# Fitting a minibinder to a putative Bacteroidota methyltransferase

The binder covered a largely aromatic and aliphatic surface on its target, a putative methyltransferase from Bacteroidota. Helices and strands formed this patch, and loops bearing polar and charged side chains bordered it.

Target sequence: MPVKFSNKKLLEVACGTGYWTQYIAETAQSIVAIDINKEVIEIAQKKKYPPGKVGFEIVDIYNLAAFNGLFEAAFGGFIWSHIPVEKLSDFIDVVHERVLKNGLIIFVDNKYVEGSSTPVFKTDDAGNTYQRRRLQDNTEHLVLKNFPKAEEISRLLSSRATDLEYIELENYWVIKYRKA

Starting binder, 64 residues: MIRTFLVQDADGDLHIVDLDVDDDEDSLARALQREFPGQDVEASEMTESEYDALVRLLGSPTVQ

Predicted starting complex, target first:
């Protein structure tokens, strides 16, 4: 089975500590890997990559307009669930502005798994779901984490994508499509 | 044995980590406490088949 990002100029959004960056860099032409969190980027930079293939940027995804040129592909792992519902179309449009027409785009994220996932604590008026996390000092805070259904994803992408595939795994979902 | 987990830490940040865990019921909890000391974390295993599917999709040439 052919590797999907082989020999492509890739944008990786929300690269975290570079876990997937390591694998993608083996065959991609180049990667620009971004995350807003400086600390995870510092961890990512300490891993090993083929020389000259990976550039890391500490950047808010909504500031991508400053990047020159266009990418042939994009990957986002575990970012979609943390985007507020009312900001999803803007998020997708910003990513798509940096990707060539017919460029390959893949997102991976969590499914909600009853009995395994942290229960949803609250839903807001826009339909965002939140989970409660307890800190070491017993204080609590809320984490926005959405679990979109395939129909919601398809509707959002209906004018933005061609060849959309929704791939369901045991604990995760994957979408793969071409930018319209 | 080395197993892959997606972990959400107490600040809501996500990590994909490889942990040395076995079938002992406390082994995962000990590994998570070692990697994320003092935190109430959520961990979801990425099964071997899921891991293989993602790695084949994203980076490694297939061996089939």
């Amino acid at each position: 089975m052919p590797v999907k990002f082989s020999n492509k100029k890739l944008l990786e959004v929300a690269c975290g500590t570079g876990y997937w960056t390591q694998y993608i860099a083996e065959t991609a032409q180049s990667i620009v890997a971004i995350d807003i969190n400086k600390e995870v980027i510092e961890i990512a930079q300490k891993k090993k990559y083929p020389p000259g293939k990976v550039g890391f940027e500490i950047v808010d995804i909504y500031n991508l307009a400053a990047f020159n040129g266009l990418f042939e592909a994009a990957f986002g792992g575990f970012i979609w669930s943390h985007i507020p519902v009312e900001k999803l179309s803007d998020f997708i449009d910003v990513v798509h502005e940096r990707v060539l027409k017919n460029g390959l785009i893949i997102f991976v994220d969590n499914k909600y798994v009853e009995g395994s996932s942290t229960p949803v604590f609250k839903t807001d008026d826009a339909g965002n779901t939140y989970q409660r996390r307890r800190l070491q000092d017993n204080t609590e805070h809320l984490v926005l984490k959405n679990f979109p259904k395939a129909e919601e994803i398809s509707r959002l992408l209906s004018s933005r994508a061609t060849d959309l595939e929704y791939i369901e795994l045991e604990n995760y979902w994957v979408i793969k499509y071409r930018k319209a | 044995m080395i197993r892959t987990f997606l972990v959400q830490d107490a600040d809501g940040d996500l990590h994909i980590v490889d942990l040395d865990v076995d079938d002992d019921e406390d082994s995962l909890a000990r590994a998570l406490q070692r990697e994320f000391p003092g935190q109430d974390v959520e961990a979801s295993e990425m099964t071997e088949s899921e891991y293989d599917a993602l790695v084949r999709l994203l980076g490694s040439p297939t061996v089939q």

The binder's strands lay against the target's Tyr19, Trp20 and Phe78, while its second helix ran from the target's Glu170–Asn171 loop toward Tyr23 and Thr27. All structures and binding effects here were computed, not measured. Each design was made from, and compared with, the best so far, called the baseline. Edits always refer to the binder.

## 1. E45N, E50G, L57M

With E45N, E50G and L57M, the binder was predicted to bind far more loosely than the starting baseline. It had no reliable placement, leaving only the old contacts to interpret.

Binder Glu45 had been peripheral, but Glu50 had hydrogen-bonded to the target's Glu170–Asn171 loop, and Leu57 had rested against target Lys4 and Ile106. Glycine offers no side chain for such bonds and tends to destabilize helices. That made E50G a plausible culprit, though it was not tested alone.

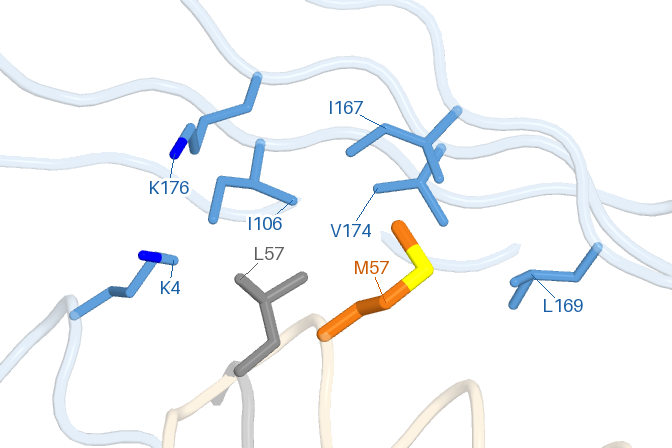
L57M near target Lys4, Ile106 and Val174, with the old side chain gray, the new one orange and target residues blue. Throughout, dashed lines are the polar contacts of just the one model drawn; the discussion ignores those that don't recur across predictions.

## 2. E42T, E50L, L54F

E42T, E50L and L54F modified the binder next, and predicted affinity fell steeply. Again, the binding arrangement was uncertain.

Binder Glu42 had formed a salt bridge with target Arg133, which threonine cannot do. Leucine at 50 could not reproduce glutamate's hydrogen bonds, and phenylalanine may have crowded the space Leu54 filled among target Trp20, Val108 and Leu169. Any of these could have contributed.

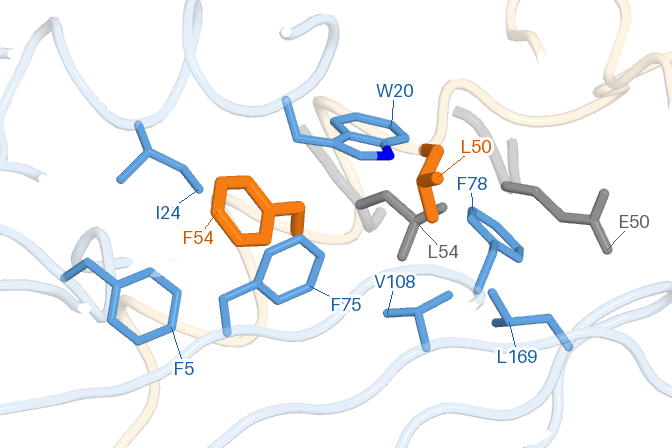
E50L and L54F laid onto the earlier design's pose, near target Trp20, Phe78, Val108 and Leu169.

## 3. H15S, D40E, T62Y

Adding H15S, D40E and T62Y was expected to weaken binding. All three binder positions had little or no target contact before or after: Ser15 lost a slight touch on target Thr17, Glu40 still grazed Arg134, and Tyr62 brushed Glu26.

Elsewhere, binder Asp18 lost its hydrogen bond and packing with target Tyr19. The cost may therefore have been indirect.

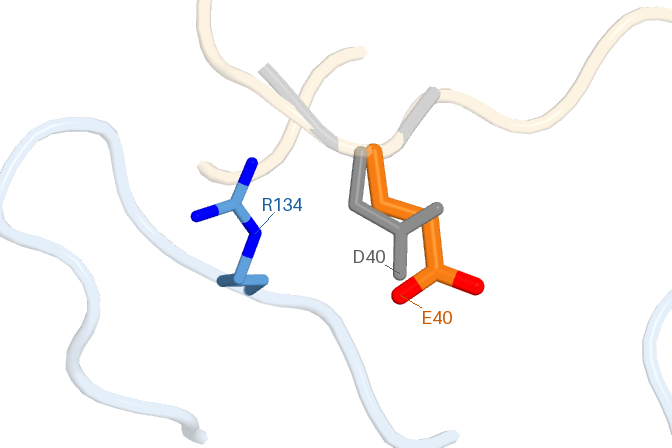
D40E beside target Arg134.

## 4. D13Y, E42Q

The pair D13Y and E42Q probably loosened binding, according to the prediction. Binder Asp13 had hydrogen-bonded to target Asn37, whereas tyrosine found no lasting partner. Glu42 had bonded to target Thr118 and paired with Arg133, but neutral glutamine only skimmed them. Giving up these polar contacts plausibly explained the decline, though the edits could not be separated.

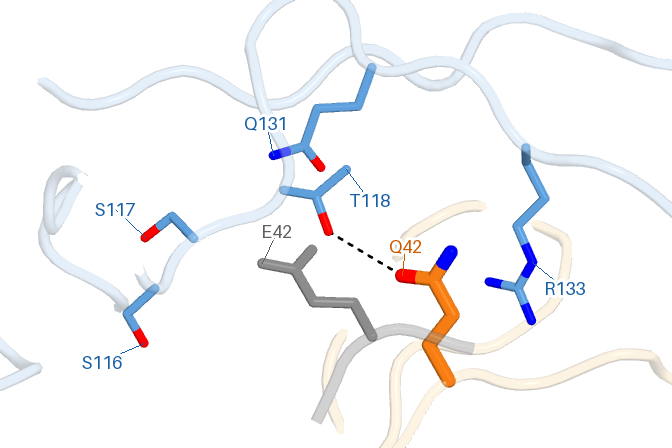
E42Q near target Thr118 and Arg133.

## 5. Y51R

With Y51R alone, predicted affinity rose, and this design became the baseline. Like the tyrosine before it, binder Arg51 hydrogen-bonded to target Tyr19 and Tyr23, but its packing moved from Tyr19 to Tyr23.

Arginine is long and flexible, and can donate hydrogen bonds to tyrosine hydroxyls while lying against a ring. It may also have let neighbours settle differently: binder Thr4 gained a hydrogen bond to target Tyr19, and Asp40 packed against Leu135, although Gln8 lost contacts with Arg133.

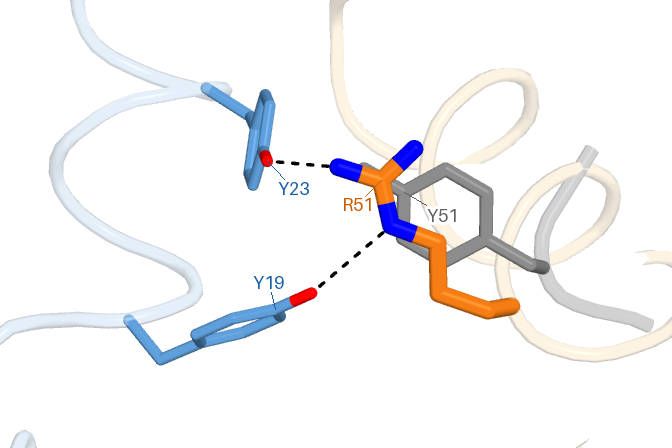
Y51R beside target Tyr19 and Tyr23.

## 6. R51V

Introducing R51V was expected to make binding weaker. Short, nonpolar valine lost the hydrogen bonds to target Tyr19 and Tyr23 and only grazed Tyr19. Binder Thr4 and Asp18 also lost their hydrogen bonds to that tyrosine.

Position 51 thus seemed to need reach and a polar tip, which both tyrosine and arginine had supplied. Arg51 stayed.

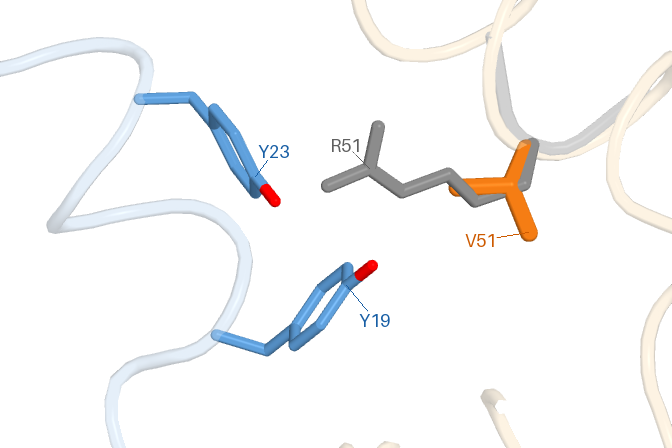
R51V beside target Tyr19 and Tyr23.

## 7. G59N

G59N gave a binder predicted to be looser than the baseline. Binder Gly59 had hydrogen-bonded through its backbone to target Thr27. Asparagine bonded to both Thr27 and the backbone of Tyr23, so the contacts did not explain the loss. Glycine may have better suited the turn leaving the second helix.

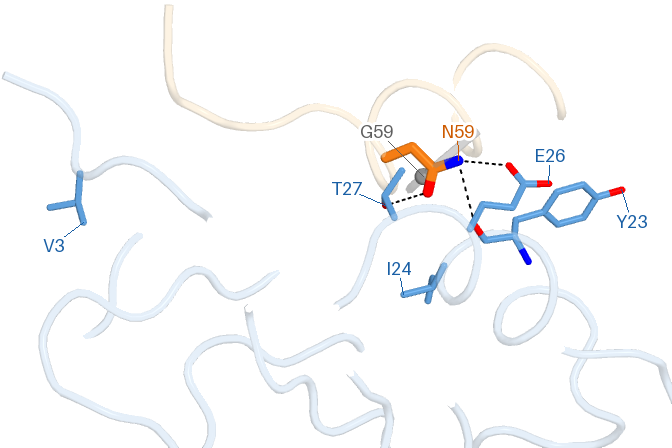
G59N near target Tyr23, Glu26 and Thr27.

## 8. Q8D, I16V, E42D

Under Q8D, I16V and E42D, predicted affinity held steady, and the baseline was retained. Binder Asp8 kept the backbone bond to target Arg133 and added a salt bridge with Lys145. Val16 covered target Tyr19, Trp20 and Phe78 as isoleucine had, while Asp42 turned a marginal contact with Thr118 into a hydrogen bond.

However, binder Asp40 lost its hold on target Gln136. Gains and losses may have cancelled.

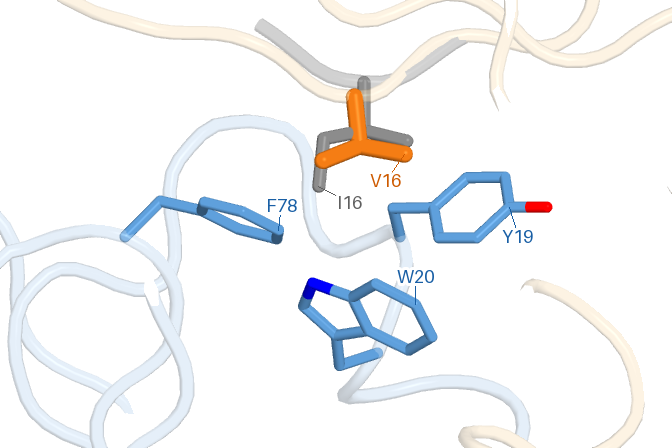
I16V against target Tyr19, Trp20 and Phe78.

## 9. T4K, H15F, L57V

Adding T4K, H15F and L57V was expected to make binding much weaker. Lysine at binder position 4 lost threonine's hydrogen bond to target Tyr19, and Phe15 lost histidine's faint contacts. Leu57 had reached target Lys4, Ile106 and Val174, but the shorter valine reached only Ile106.

The whole binder shifted, breaking its Asp18 bond to target Tyr19. New polar contacts elsewhere apparently did not compensate.

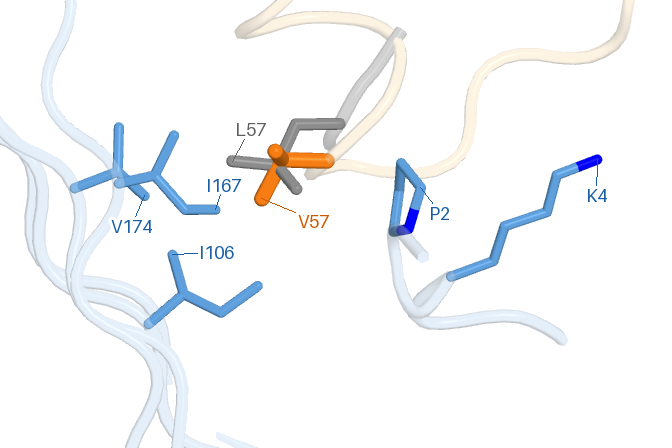
L57V near target Lys4, Ile106 and Val174.

## 10. D13Q, L14Q, I16L

The combination D13Q, L14Q and I16L probably tightened binding, by the prediction, and became the baseline. Binder Leu14 had simply packed against target Phe78. Glutamine kept that contact, added packing with His82, and hydrogen-bonded to Ser81, His82, Asn110 and Lys145. Its hydrocarbon stem and amide tip seemed well suited to a place where an aromatic surface met polar residues.

Binder Leu16 kept the aromatic contacts and gained a backbone bond to target Thr17, while position 13 traded a slight touch on Asn37 for one on His82. Binder Asp40 also gained a salt bridge with target Arg133. Gln14 changed most visibly, but credit belonged to the set.

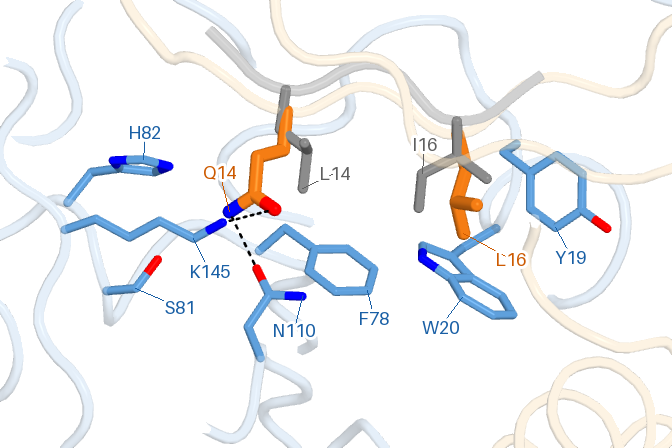
L14Q and I16L among target Tyr19, Trp20, Phe78, Ser81, His82, Asn110 and Lys145.

## 11. S44T

After S44T, predicted affinity was essentially unchanged. Neither serine nor threonine at binder position 44 touched the target consistently, so the extra methyl group presumably had little to affect. Binder Val17 gained packing with target Thr17, but the edit was not carried forward.

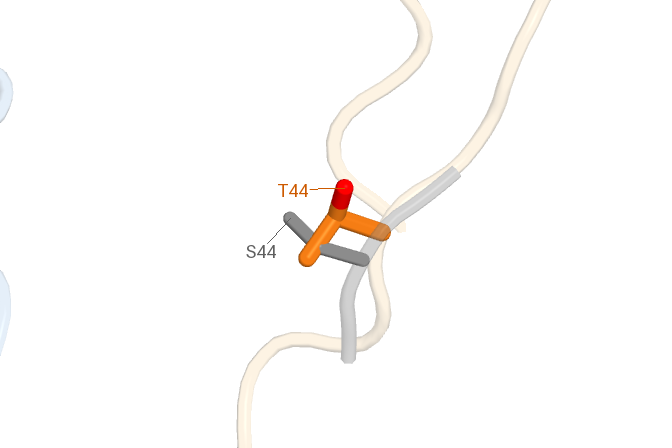
S44T, with no target residue close enough to be drawn.

## 12. L58K

Introducing L58K was expected to weaken binding greatly. Binder Leu58 had nestled against target Trp20, Phe75 and Ile106. Lysine still touched Trp20 and Phe75, and reached Val108 in place of Ile106, while binder Asp40 lost its salt bridge with target Arg133.

Similar contacts hid very different chemistry. Placing a charge among nonpolar residues strips away its water without supplying a partner, which probably accounted for this single edit's cost.

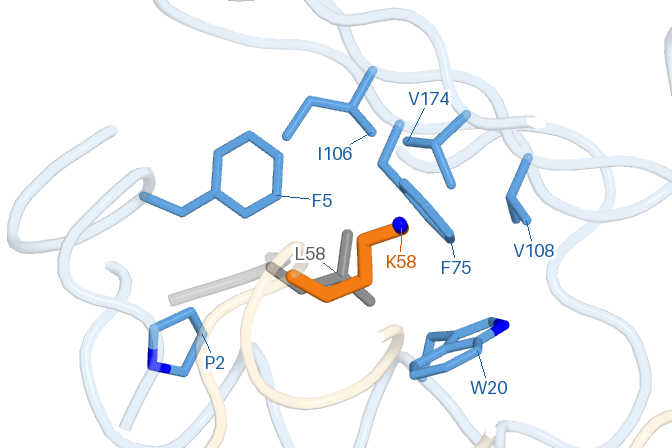
L58K among target Trp20, Phe75, Ile106 and Val108.

## 13. E35I, D40E, L54R

With E35I, D40E and L54R, binding was predicted to be far looser, and no dependable pose emerged. Binder Glu35 had only brushed target Ile43. Asp40, however, had engaged target Arg133, Leu135 and Gln136, an arrangement that a longer side chain might disturb.

L54R put a charge where leucine had met target Trp20, Val108 and Leu169. By analogy with L58K it was the likeliest cause, although that remained an inference.

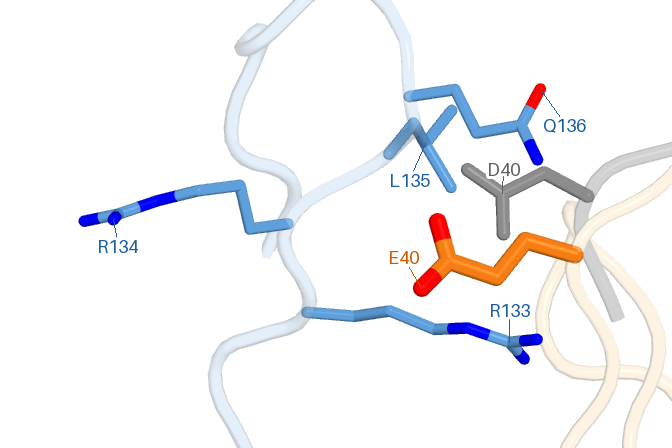
D40E near target Arg133, Arg134, Leu135 and Gln136.

## 14. E50H

E50H was the next change, and predicted affinity dropped sharply. Histidine preserved packing with target Glu170, Asn171 and Tyr172, and a hydrogen bond to Asn171. It lost glutamate's bonds to the backbone of Glu170 and Asn171, and binder Asp18 lost its bond to target Tyr19.

Removing the like charge beside target Glu170 might have looked helpful. Yet a carboxylate is a good acceptor for a loop's backbone NH groups, and that role appeared to outweigh any repulsion.

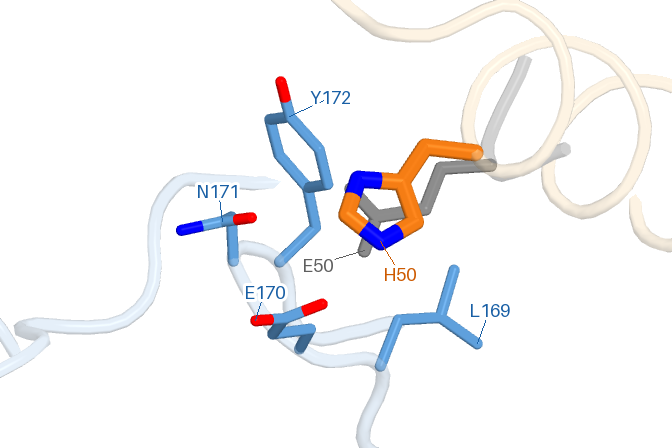
E50H beside target Leu169, Glu170, Asn171 and Tyr172.

## 15. L54I, V55I, S60T

Adding L54I, V55I and S60T was expected to make no real difference, so the baseline stood. Binder Ile54 retained leucine's contacts with target Trp20, Val108 and Leu169, and Ile55 reached Trp20 as well as Tyr23. Thr60 gave up serine's packing on target Tyr23 and hydrogen bond to Glu26. Modest aliphatic substitutions seemed tolerable here, though offsetting effects were possible.

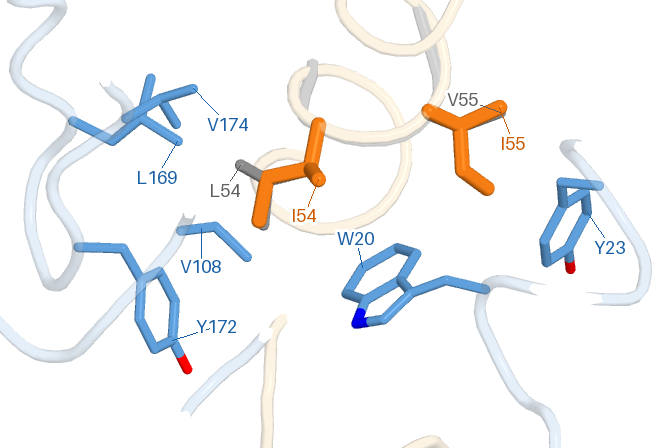
L54I and V55I near target Trp20, Tyr23, Val108 and Leu169.

## 16. Q8D, L16V

Q8D with L16V was predicted to bind more tightly, and became the baseline. Binder Asp8 exchanged a backbone bond to target Arg133 for a salt bridge with Lys145. Val16, a residue well suited to strands, kept leucine's contacts with target Thr17, Tyr19, Trp20 and Phe78.

Binder Met46 regained target Trp20 and Leu58 reached Ile24, while Gln14 lost its bonds to Ser81 and Lys145. Asp8 and Val16 had brought no net gain in design 8, alongside E42D and on an earlier baseline, so their value apparently depended on context.

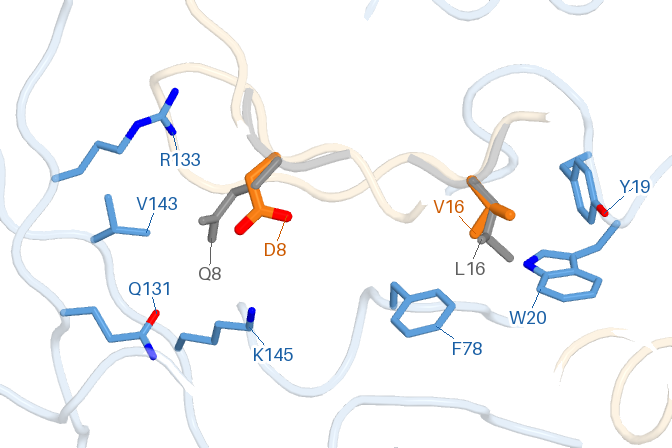
L16V and Q8D, with target Tyr19, Trp20, Phe78, Arg133 and Lys145.

## 17. A10W, V55F, Q64H

With A10W, V55F and Q64H, predicted affinity fell. Binder Trp10 kept alanine's contact with target Leu135 and added a backbone bond to His141. Phe55 spread from target Tyr23 onto Tyr19 and Trp20, while position 64 stayed out of contact.

Meanwhile, binder Thr4, Val16 and Asp40 lost polar links to target Tyr19, Thr17 and Arg133, respectively. The larger rings may have gained packing at their neighbours' expense.

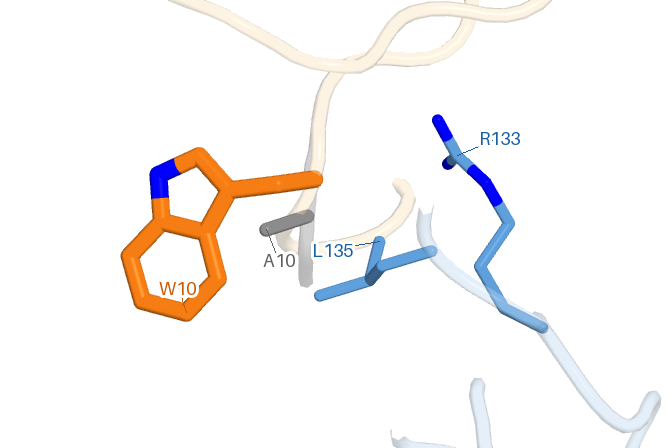
A10W near target Arg133 and Leu135.

## 18. Q13V, V16L, E50D

Introducing Q13V, V16L and E50D was expected to weaken binding. Binder Val13 only grazed target His82, where glutamine had packed, and Leu16 lost target Phe78 and the backbone bond to Thr17.

Asp50 kept its charge and its bonds to the target's Glu170 backbone and Asn171 side chain, but missed the Asn171 backbone. Glutamate's extra length may have mattered, although the other edits prevented a clean test.

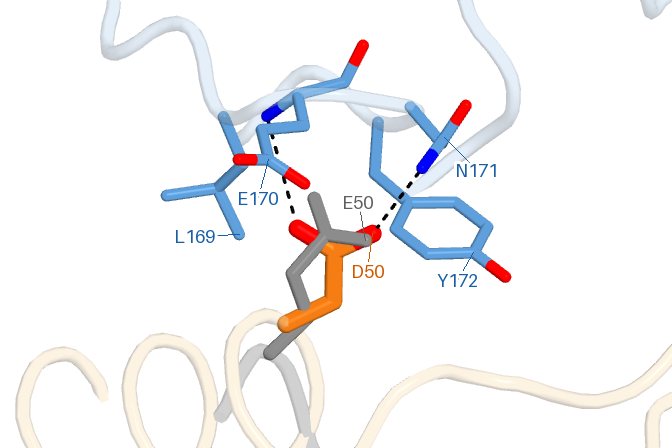
E50D beside target Leu169, Glu170, Asn171 and Tyr172.

## The best design

Design 16 was best overall, with a confidently modelled interface and far better predicted binding than the start. Its net edits were Q8D, D13Q, L14Q, I16V and Y51R.

Final binder: MIRTFLVDDADGQQHVVDLDVDDDEDSLARALQREFPGQDVEASEMTESERDALVRLLGSPTVQ

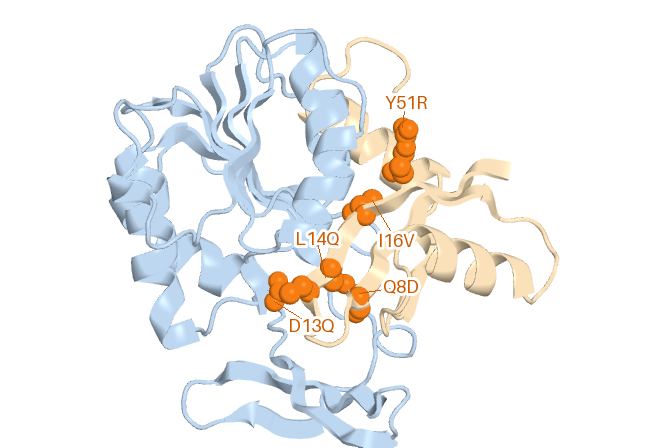
The final complex, with the target pale blue, the binder pale orange and side chains differing from the start as orange spheres.

## What this target wants from a binder

The predictions favored a nonpolar centre around target Trp20, covered by binder Val16, Met46, Leu54 and Leu58, with Leu57 alongside. Medium-sized hydrophobic side chains suited this surface. Lysine at 58 was very costly alone, and designs with arginine or phenylalanine at 54 also fared very poorly.

Around that centre, they favored precise polar contacts. The clearest were binder Glu50 against the target's Glu170–Asn171 backbone and a long hydrogen-bond donor, Arg51, against target Tyr19 and Tyr23. Support was less direct for binder Gln14 beside target Phe78 and Asn110, Asp8 facing Lys145, and Asp40 and Glu42 facing Arg133.

The predictions argued against replacing binder Glu50 or Gly59, putting a short nonpolar residue at 51, burying charge, or adding bulk merely to gain contact. They also favored preserving the hydrogen bonds from binder Thr4 and Asp18 to target Tyr19, whose loss repeatedly accompanied weaker predicted binding.